# Designing a minibinder around a proline on a MarR regulator

A proline sits at the start of a helix in the MarR family transcriptional regulator from Leifsonia xyli subsp. xyli. Its ring marks one end of the site for our 63-residue helical minibinder.

Target: MAEKLSPEDVSAWRGFLRWSETVVAAVAADLASRSSMSVSDFEVAARLAEADGLPQGELASSLEWSASRLSHQLKRMEQRQLIMREATGHGRALTVTLTPVGRSEFVAAAHVHAESVRAHFLDRLEDADRAVIRRGAAAGSAEATPNAGPVEGV

Starting binder: SFEEEVRLILIVFRELLKKAEEVIENPEKYSDAEIEKLSNRIRGHAVVLKENIRKLRRRRRRR

The two are predicted to dock like this:
């Protein structure tokens, strides 16, 4: 009996899961209809804009994508002239950068993305709600940090 | 070259303006989403064109 979640707690948990899925889907739909970029285009472009270019391996790691997934995505973006790839000094490593056109399309998509995140998520929150979310996000990141090492225990 | 890449922005601008003329000619053919997409792309290209013109000025001043 003490091990079961209350009906109210189950409802809150399922509500969180459903709402997060709904928000993510709504933002993706807005990008698809109101910009030239898919979510995958946007995520790649955002990393490249922040870093002013990245080695392809670092880009894959930052996105948490397989090398194959990134390679296929970059090929599609390159065919649309959104990115370019150049060999960097020491051999065969490729650096990926946004082209000027790619950056222009990213600026347009970033506007859509920000408006969508506000409309579907942020504008529905009070300051206290945002603080809860920030604490939850920070706790997830801090699990590997505050106890001076990797999380090995359960 | 860098200047050639910046000039590609102008090619896209011409395409966007041609699209704008098509919308003006037949506004009932286009959804609000399509019009918003056009507006957002024009704004994005204008912002980046400005940034790149500033960069061209800095590169030429160094000579």
């Amino acid at each position: 009996m003490a091990e079961k979640l209350s009906p109210e707690d189950v409802s809150a948990w399922r509500g969180f899961l459903r709402w997060s899925e709904t928000v993510v889907a709504a933002v993706a739909a807005d990008l698809a209809s109101r910009s030239s970029m898919s979510v995958s285009d946007f995520e790649v472009a955002a990393r490249l804009a922040e870093a002013d270019g990245l080695p392809q391996g670092e880009l894959a790691s930052s996105l948490e994508w397989s090398a194959s997934r990134l390679s296929h995505q970059l090929k599609r973006m390159e065919q649309r002239q959104l990115i370019m790839r150049e060999a960097t000094g020491h051999g065969r490593a490729l650096t990926v950068t946004l082209t000027p056109v790619g950056r222009s399309e990213f600026v347009a998509a970033a506007h859509v993305h920000a408006e969508s995140v506000r409309a579907h998520f942020l504008d529905r929150l009070e300051d206290a709600d945002r603080a809860v979310i920030r604490r939850g996000a920070a706790a997830g990141s801090a699990e590997a940090t505050p106890n001076a090492g990797p999380v090995e225990g359960v | 070259s860098f200047e050639e890449e910046v000039r590609l922005i102008l090619i896209v601008f011409r395409e966007l303006l041609k699209k704008a003329e098509e919308v003006i000619e037949n506004p009932e053919k286009y959804s609000d989403a399509e019009i918003e997409k056009l507006s957002n792309r024009i704004r994005g290209h204008a912002v980046v064109l400005k940034e790149n013109i500033r960069k061209l000025r800095r590169r030429r001043r160094r000579r």

Every structure here, and every gain, loss or tie, is a computational estimate rather than a measurement. Each mutant is compared with the parent sequence, the best design so far. Mutations are always in the binder.

## 1. R41Y

Problem: R41, on binder helix 2, forms a salt bridge with target E105. Should R41Y be considered a gain-of-binding mutation?

Solution: No, it is predicted to lose binding. The mutant has no reliable pose, probably because tyrosine cannot supply the positive charge.

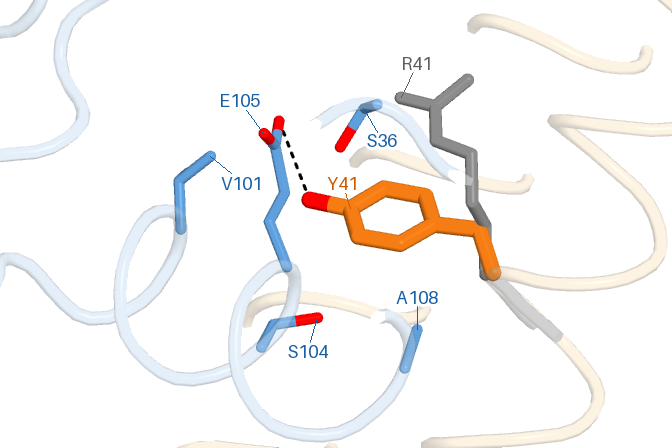
R41Y near target S36, E105 and A108, with the old side chain gray, the new one orange and target residues blue. Only one of the repeated predictions is pictured each time, with dashes for its possible hydrogen bonds; the text counts only contacts that most of the models share.

## 2. G44N

Problem: G44, on helix 2, grazes target S104, V107 and A108. Does G44N leave the target more firmly bound?

Solution: No, less firmly, by prediction. Its placement is uncertain. Glycine may let the helices approach too closely for a side chain to fit.

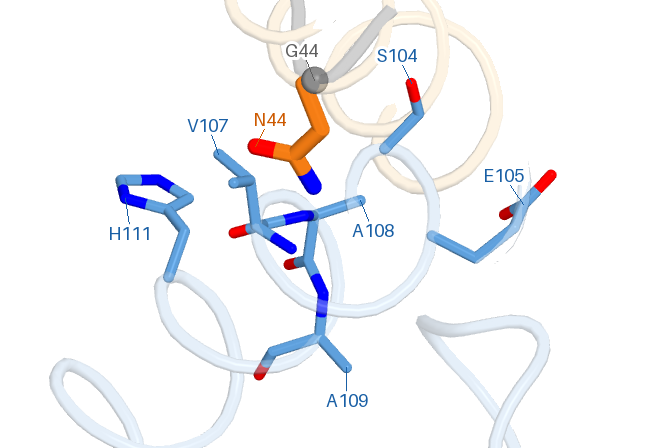
G44N, laid onto the parent's pose, near target S104, V107 and A108.

## 3. E5D

Problem: E5, on helix 1, rests against target P100. Would E5D hurt binding?

Solution: No, the prediction shows no real effect, so E5 stays. Aspartate keeps both the charge and the P100 contact, suggesting that the extra length matters little.

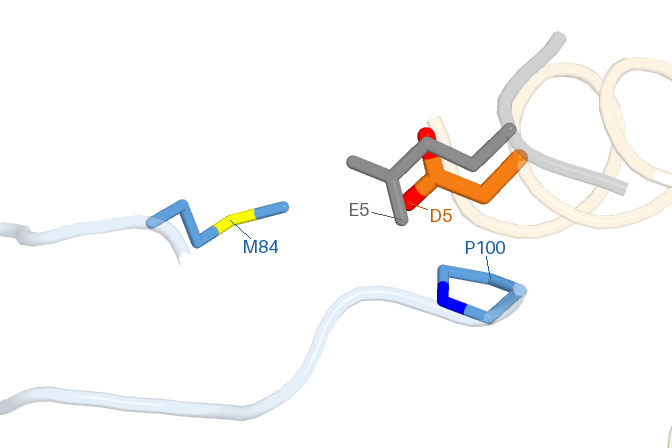
E5D beside target M84 and P100.

## 4. V48A

Problem: V48, on helix 2, nestles against target P100, R103 and S104. Does V48A gain binding?

Solution: No, a loss is predicted. No dependable pose emerges, and alanine is likely too small to fill valine's space.

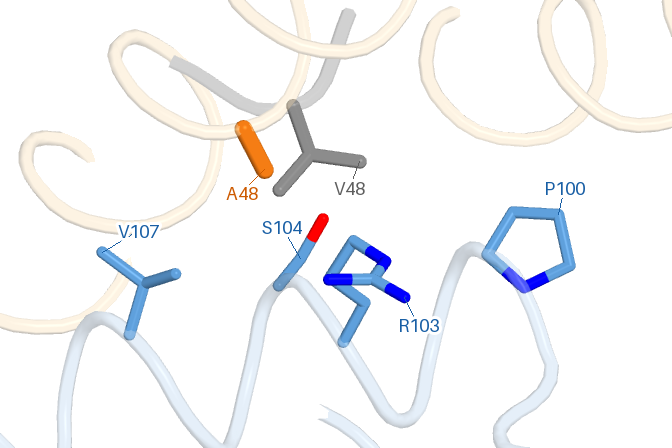
V48A among target P100, R103, S104 and V107.

## 5. R41Q

Problem: R41 pairs with target E105. Does the polar replacement R41Q hold the target more firmly?

Solution: No, the predicted hold is weaker. The docking is uncertain. Glutamine can form hydrogen bonds, but these apparently cannot replace the salt bridge.

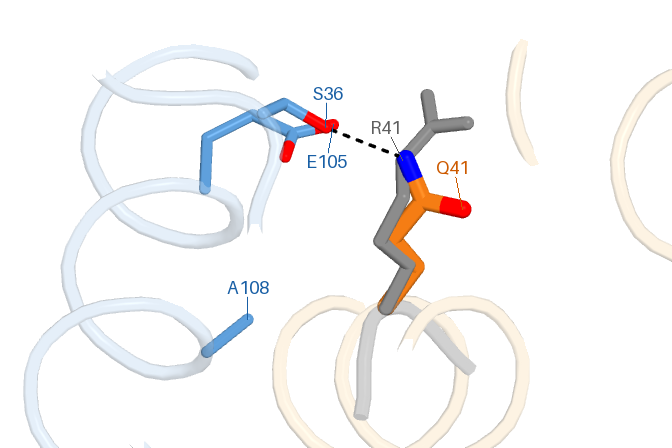
R41Q near target S36, E105 and A108.

## 6. G44E

Problem: G44 lies just off target S104, V107 and A108. Would G44E hurt?

Solution: Yes, it is predicted to hurt. As with asparagine, no convincing complex forms, which points to a shortage of room.

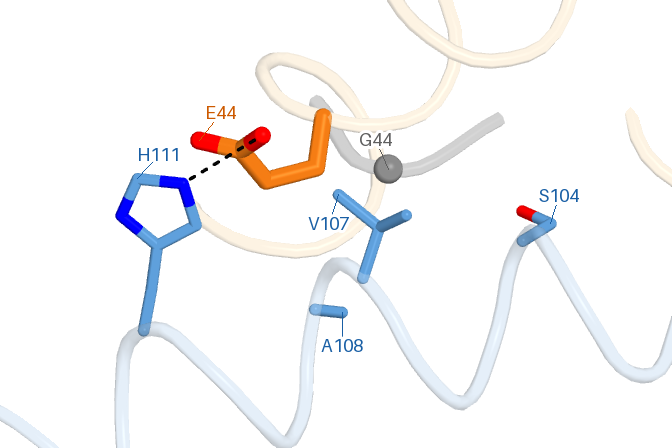
G44E near target S104, V107, A108 and H111.

## 7. N40M

Problem: N40, on helix 2, brushes target R34, A108, H111 and V112. Is N40M a gain-of-binding mutation?

Solution: No, computed binding falls. The pose is unresolved. Despite the nonpolar neighbors, this spot may prefer a compact amide to a long, greasy chain.

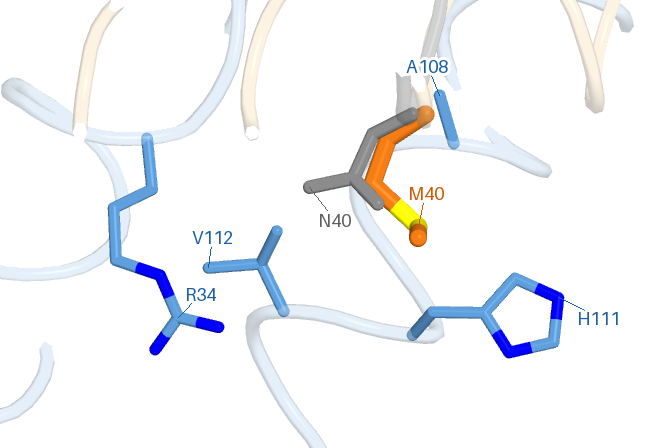
N40M among target R34, A108, H111 and V112.

## 8. V48N

Problem: V48 contacts target P100, R103 and S104. Does V48N tighten the grip?

Solution: No, it is expected to loosen it. The mutant cannot be placed reliably. Asparagine is near valine's size but polar, so with the alanine result this suggests a need for nonpolar bulk.

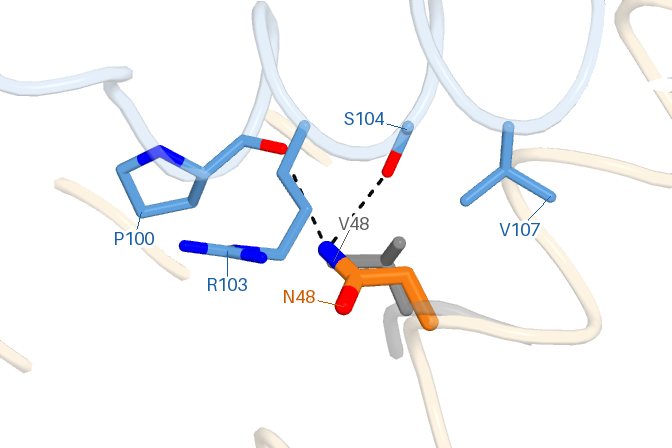
V48N among target P100, R103, S104 and V107.

## 9. N40T

Problem: N40 lightly touches target R34, A108, H111 and V112. Would the small, polar replacement N40T hurt?

Solution: Yes, predicted binding weakens. No clear pose emerges. Threonine and methionine both lack asparagine's amide, which may be what counts.

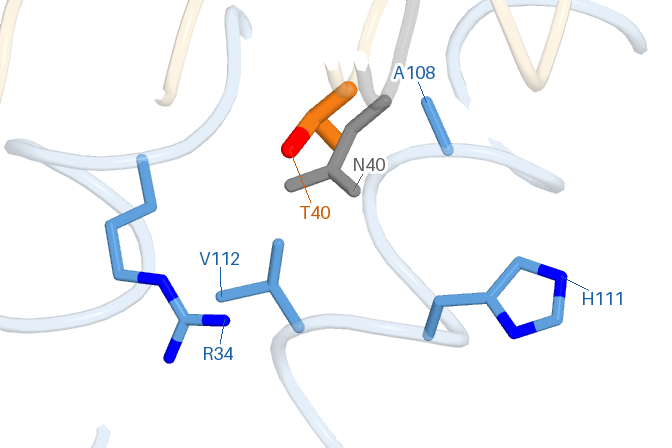
N40T among target R34, A108, H111 and V112.

## 10. H45N

Problem: H45, on helix 2, lies against target S104 and E105. Should H45N count as a gain?

Solution: No, it is a predicted loss. The arrangement becomes uncertain, perhaps because asparagine covers less surface than the histidine ring.

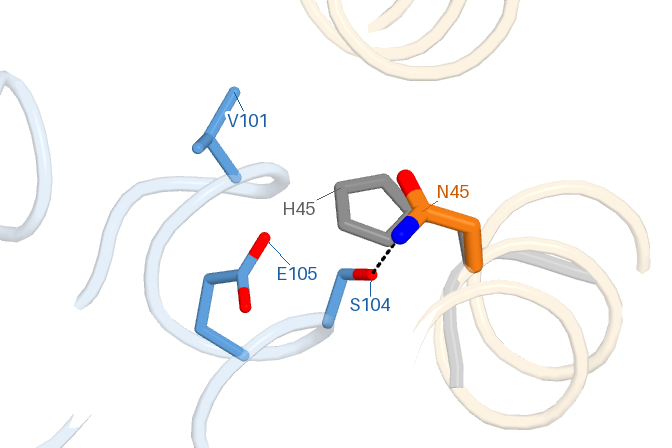
H45N near target V101, S104 and E105.

## 11. E36D

Problem: E36, on helix 2, leans on target R34 and forms a salt bridge with it, while sitting near the target's negative E115. Does E36D bind more firmly?

Solution: Yes, more firmly, by prediction, and this mutant becomes the parent sequence. D36 stops leaning on R34 but keeps the bridge, and the shorter chain probably eases repulsion from E115. Elsewhere, binder A33 meets target S33, and binder E51 gains a salt bridge to target R103.

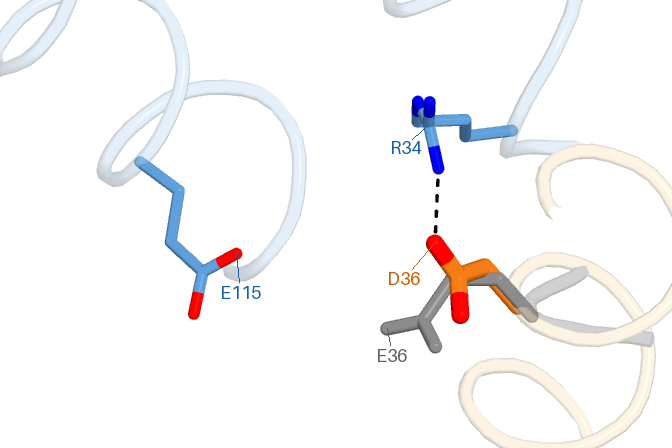
E36D with target R34 and E115.

## 12. V48A with D36

Problem: V48 still sits against target P100, R103 and S104. Would V48A hurt in the new parent sequence?

Solution: Yes, and the predicted damage is large. Again there is no trustworthy pose, so D36 does not seem to compensate for the missing bulk.

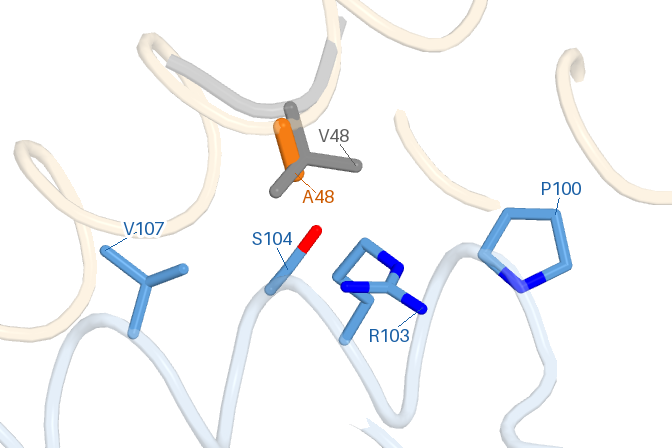
V48A near target P100, R103, S104 and V107.

## 13. E5Q

Problem: E5 touches target P100. Is E5Q a gain-of-binding mutation?

Solution: Yes, it is predicted to gain binding, and Q5 joins D36 in the parent sequence. The P100 contact remains, and binder R41 now also touches target S36. Since aspartate changed little, the benefit plausibly comes from removing a charge beside the nonpolar ring.

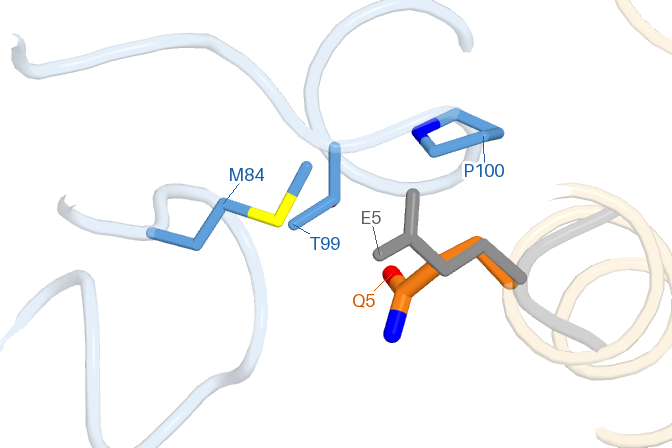
E5Q near target M84, T99 and P100.

## 14. V6G

Problem: V6, on helix 1, only skims target P100. Does V6G leave the target more firmly bound?

Solution: No, far less firmly in the prediction. G6 makes no lasting target contact. Binder R41 loses target S36, while binder D36 settles against target R34. These shifts hardly explain so large a drop, but glycine's flexibility may destabilize the helix.

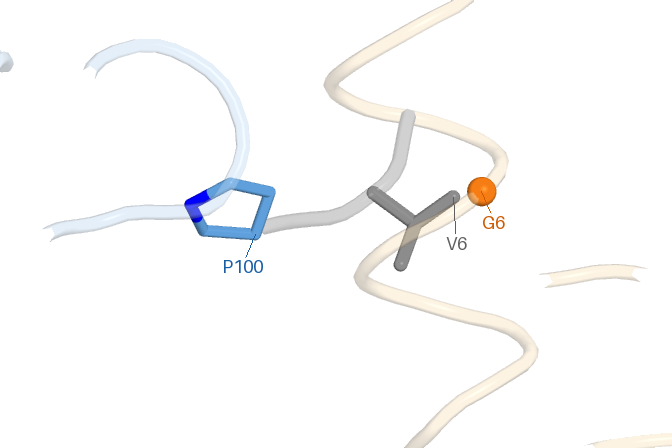
V6G beside target P100.

## 15. R41S

Problem: R41 now touches target S36 as well as bridging to E105. Would R41S hurt?

Solution: Yes, it is predicted to hurt badly. No credible pose remains. Serine is short and, like tyrosine and glutamine, lacks the positive charge that E105 seems to require.

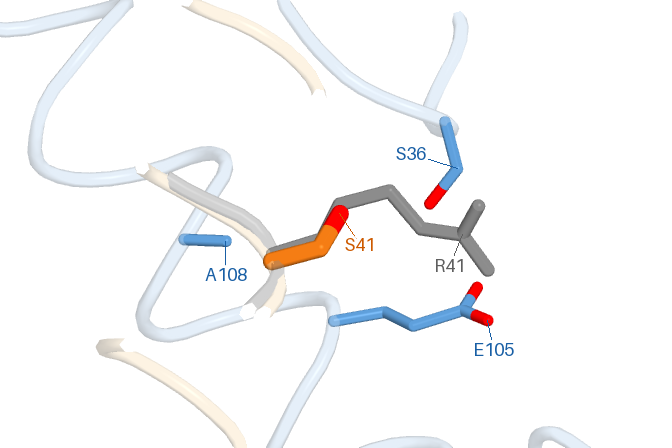
R41S near target S36, E105 and A108.

## 16. I9A

Problem: I9, on helix 1, presses against target P100. Should I9A be considered a gain-of-binding mutation?

Solution: Yes, predicted binding improves, and A9 is kept. It touches both P100 and V101 on the target, and binder F2 now reaches P100. Binder N40 hydrogen-bonds to the backbone of target R34 and contacts V112. Meanwhile, binder H45 and V48 give up their packing against E105 and P100, respectively. The smaller side chain likely lets the binder reseat itself.

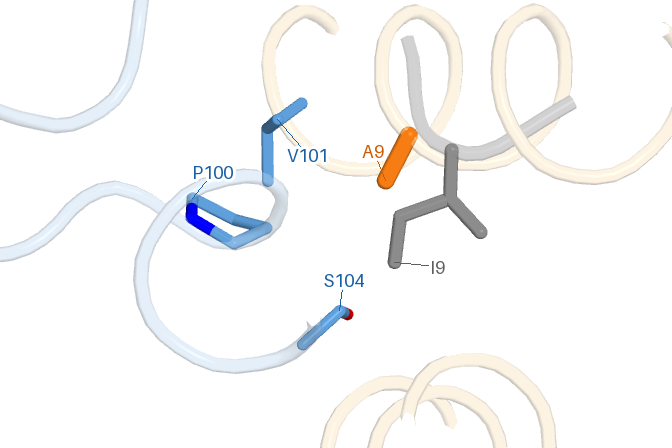
I9A near target P100, V101 and S104.

## What this target wants

The best design carries E36D, E5Q and I9A. It is predicted to bind far better than the start, with a confidently modelled interface.

Final binder: SFEEQVRLALIVFRELLKKAEEVIENPEKYSDAEIDKLSNRIRGHAVVLKENIRKLRRRRRRR

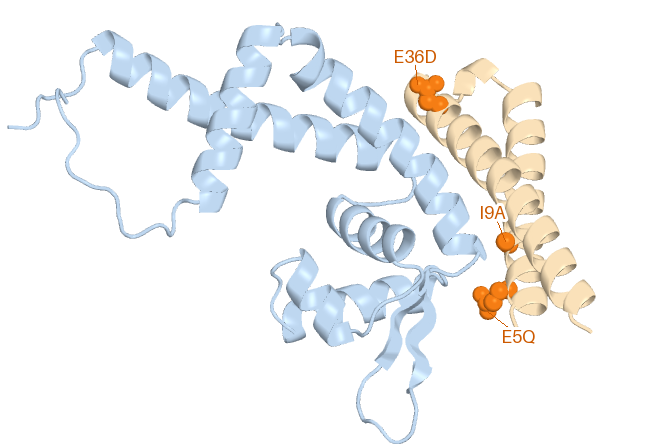
The final complex, with the target pale blue, the binder pale orange and side chains that differ from the start as orange spheres.

On helix 1, the predictions favor uncharged side chains around the target's proline. Binder F2, Q5 and A9 surround P100, Q5 also reaches target M84, and A9 and V12 cover target V101. Position 9 does better with little bulk.

On helix 2, they favor matched charges: a short acid at 36 for target R34, and arginine at 41 for target E105. Keep asparagine at 40 for its backbone hydrogen bond, glycine at 44 for clearance, and histidine at 45, which ends up hydrogen-bonded to E105. Valine at 48 supplies nonpolar bulk against target R103, S104 and V107. Binder E51 pairs with target R103, R43 hydrogen-bonds to H111, and A33 and K37 lie against R34, though none of these binder positions is tested by mutation.

The predictions argue against removing the charge at 41, crowding 44, replacing the amide at 40 or the ring at 45, making 48 smaller or polar, and putting glycine at 6. Even residues that scarcely touch the target can matter a great deal.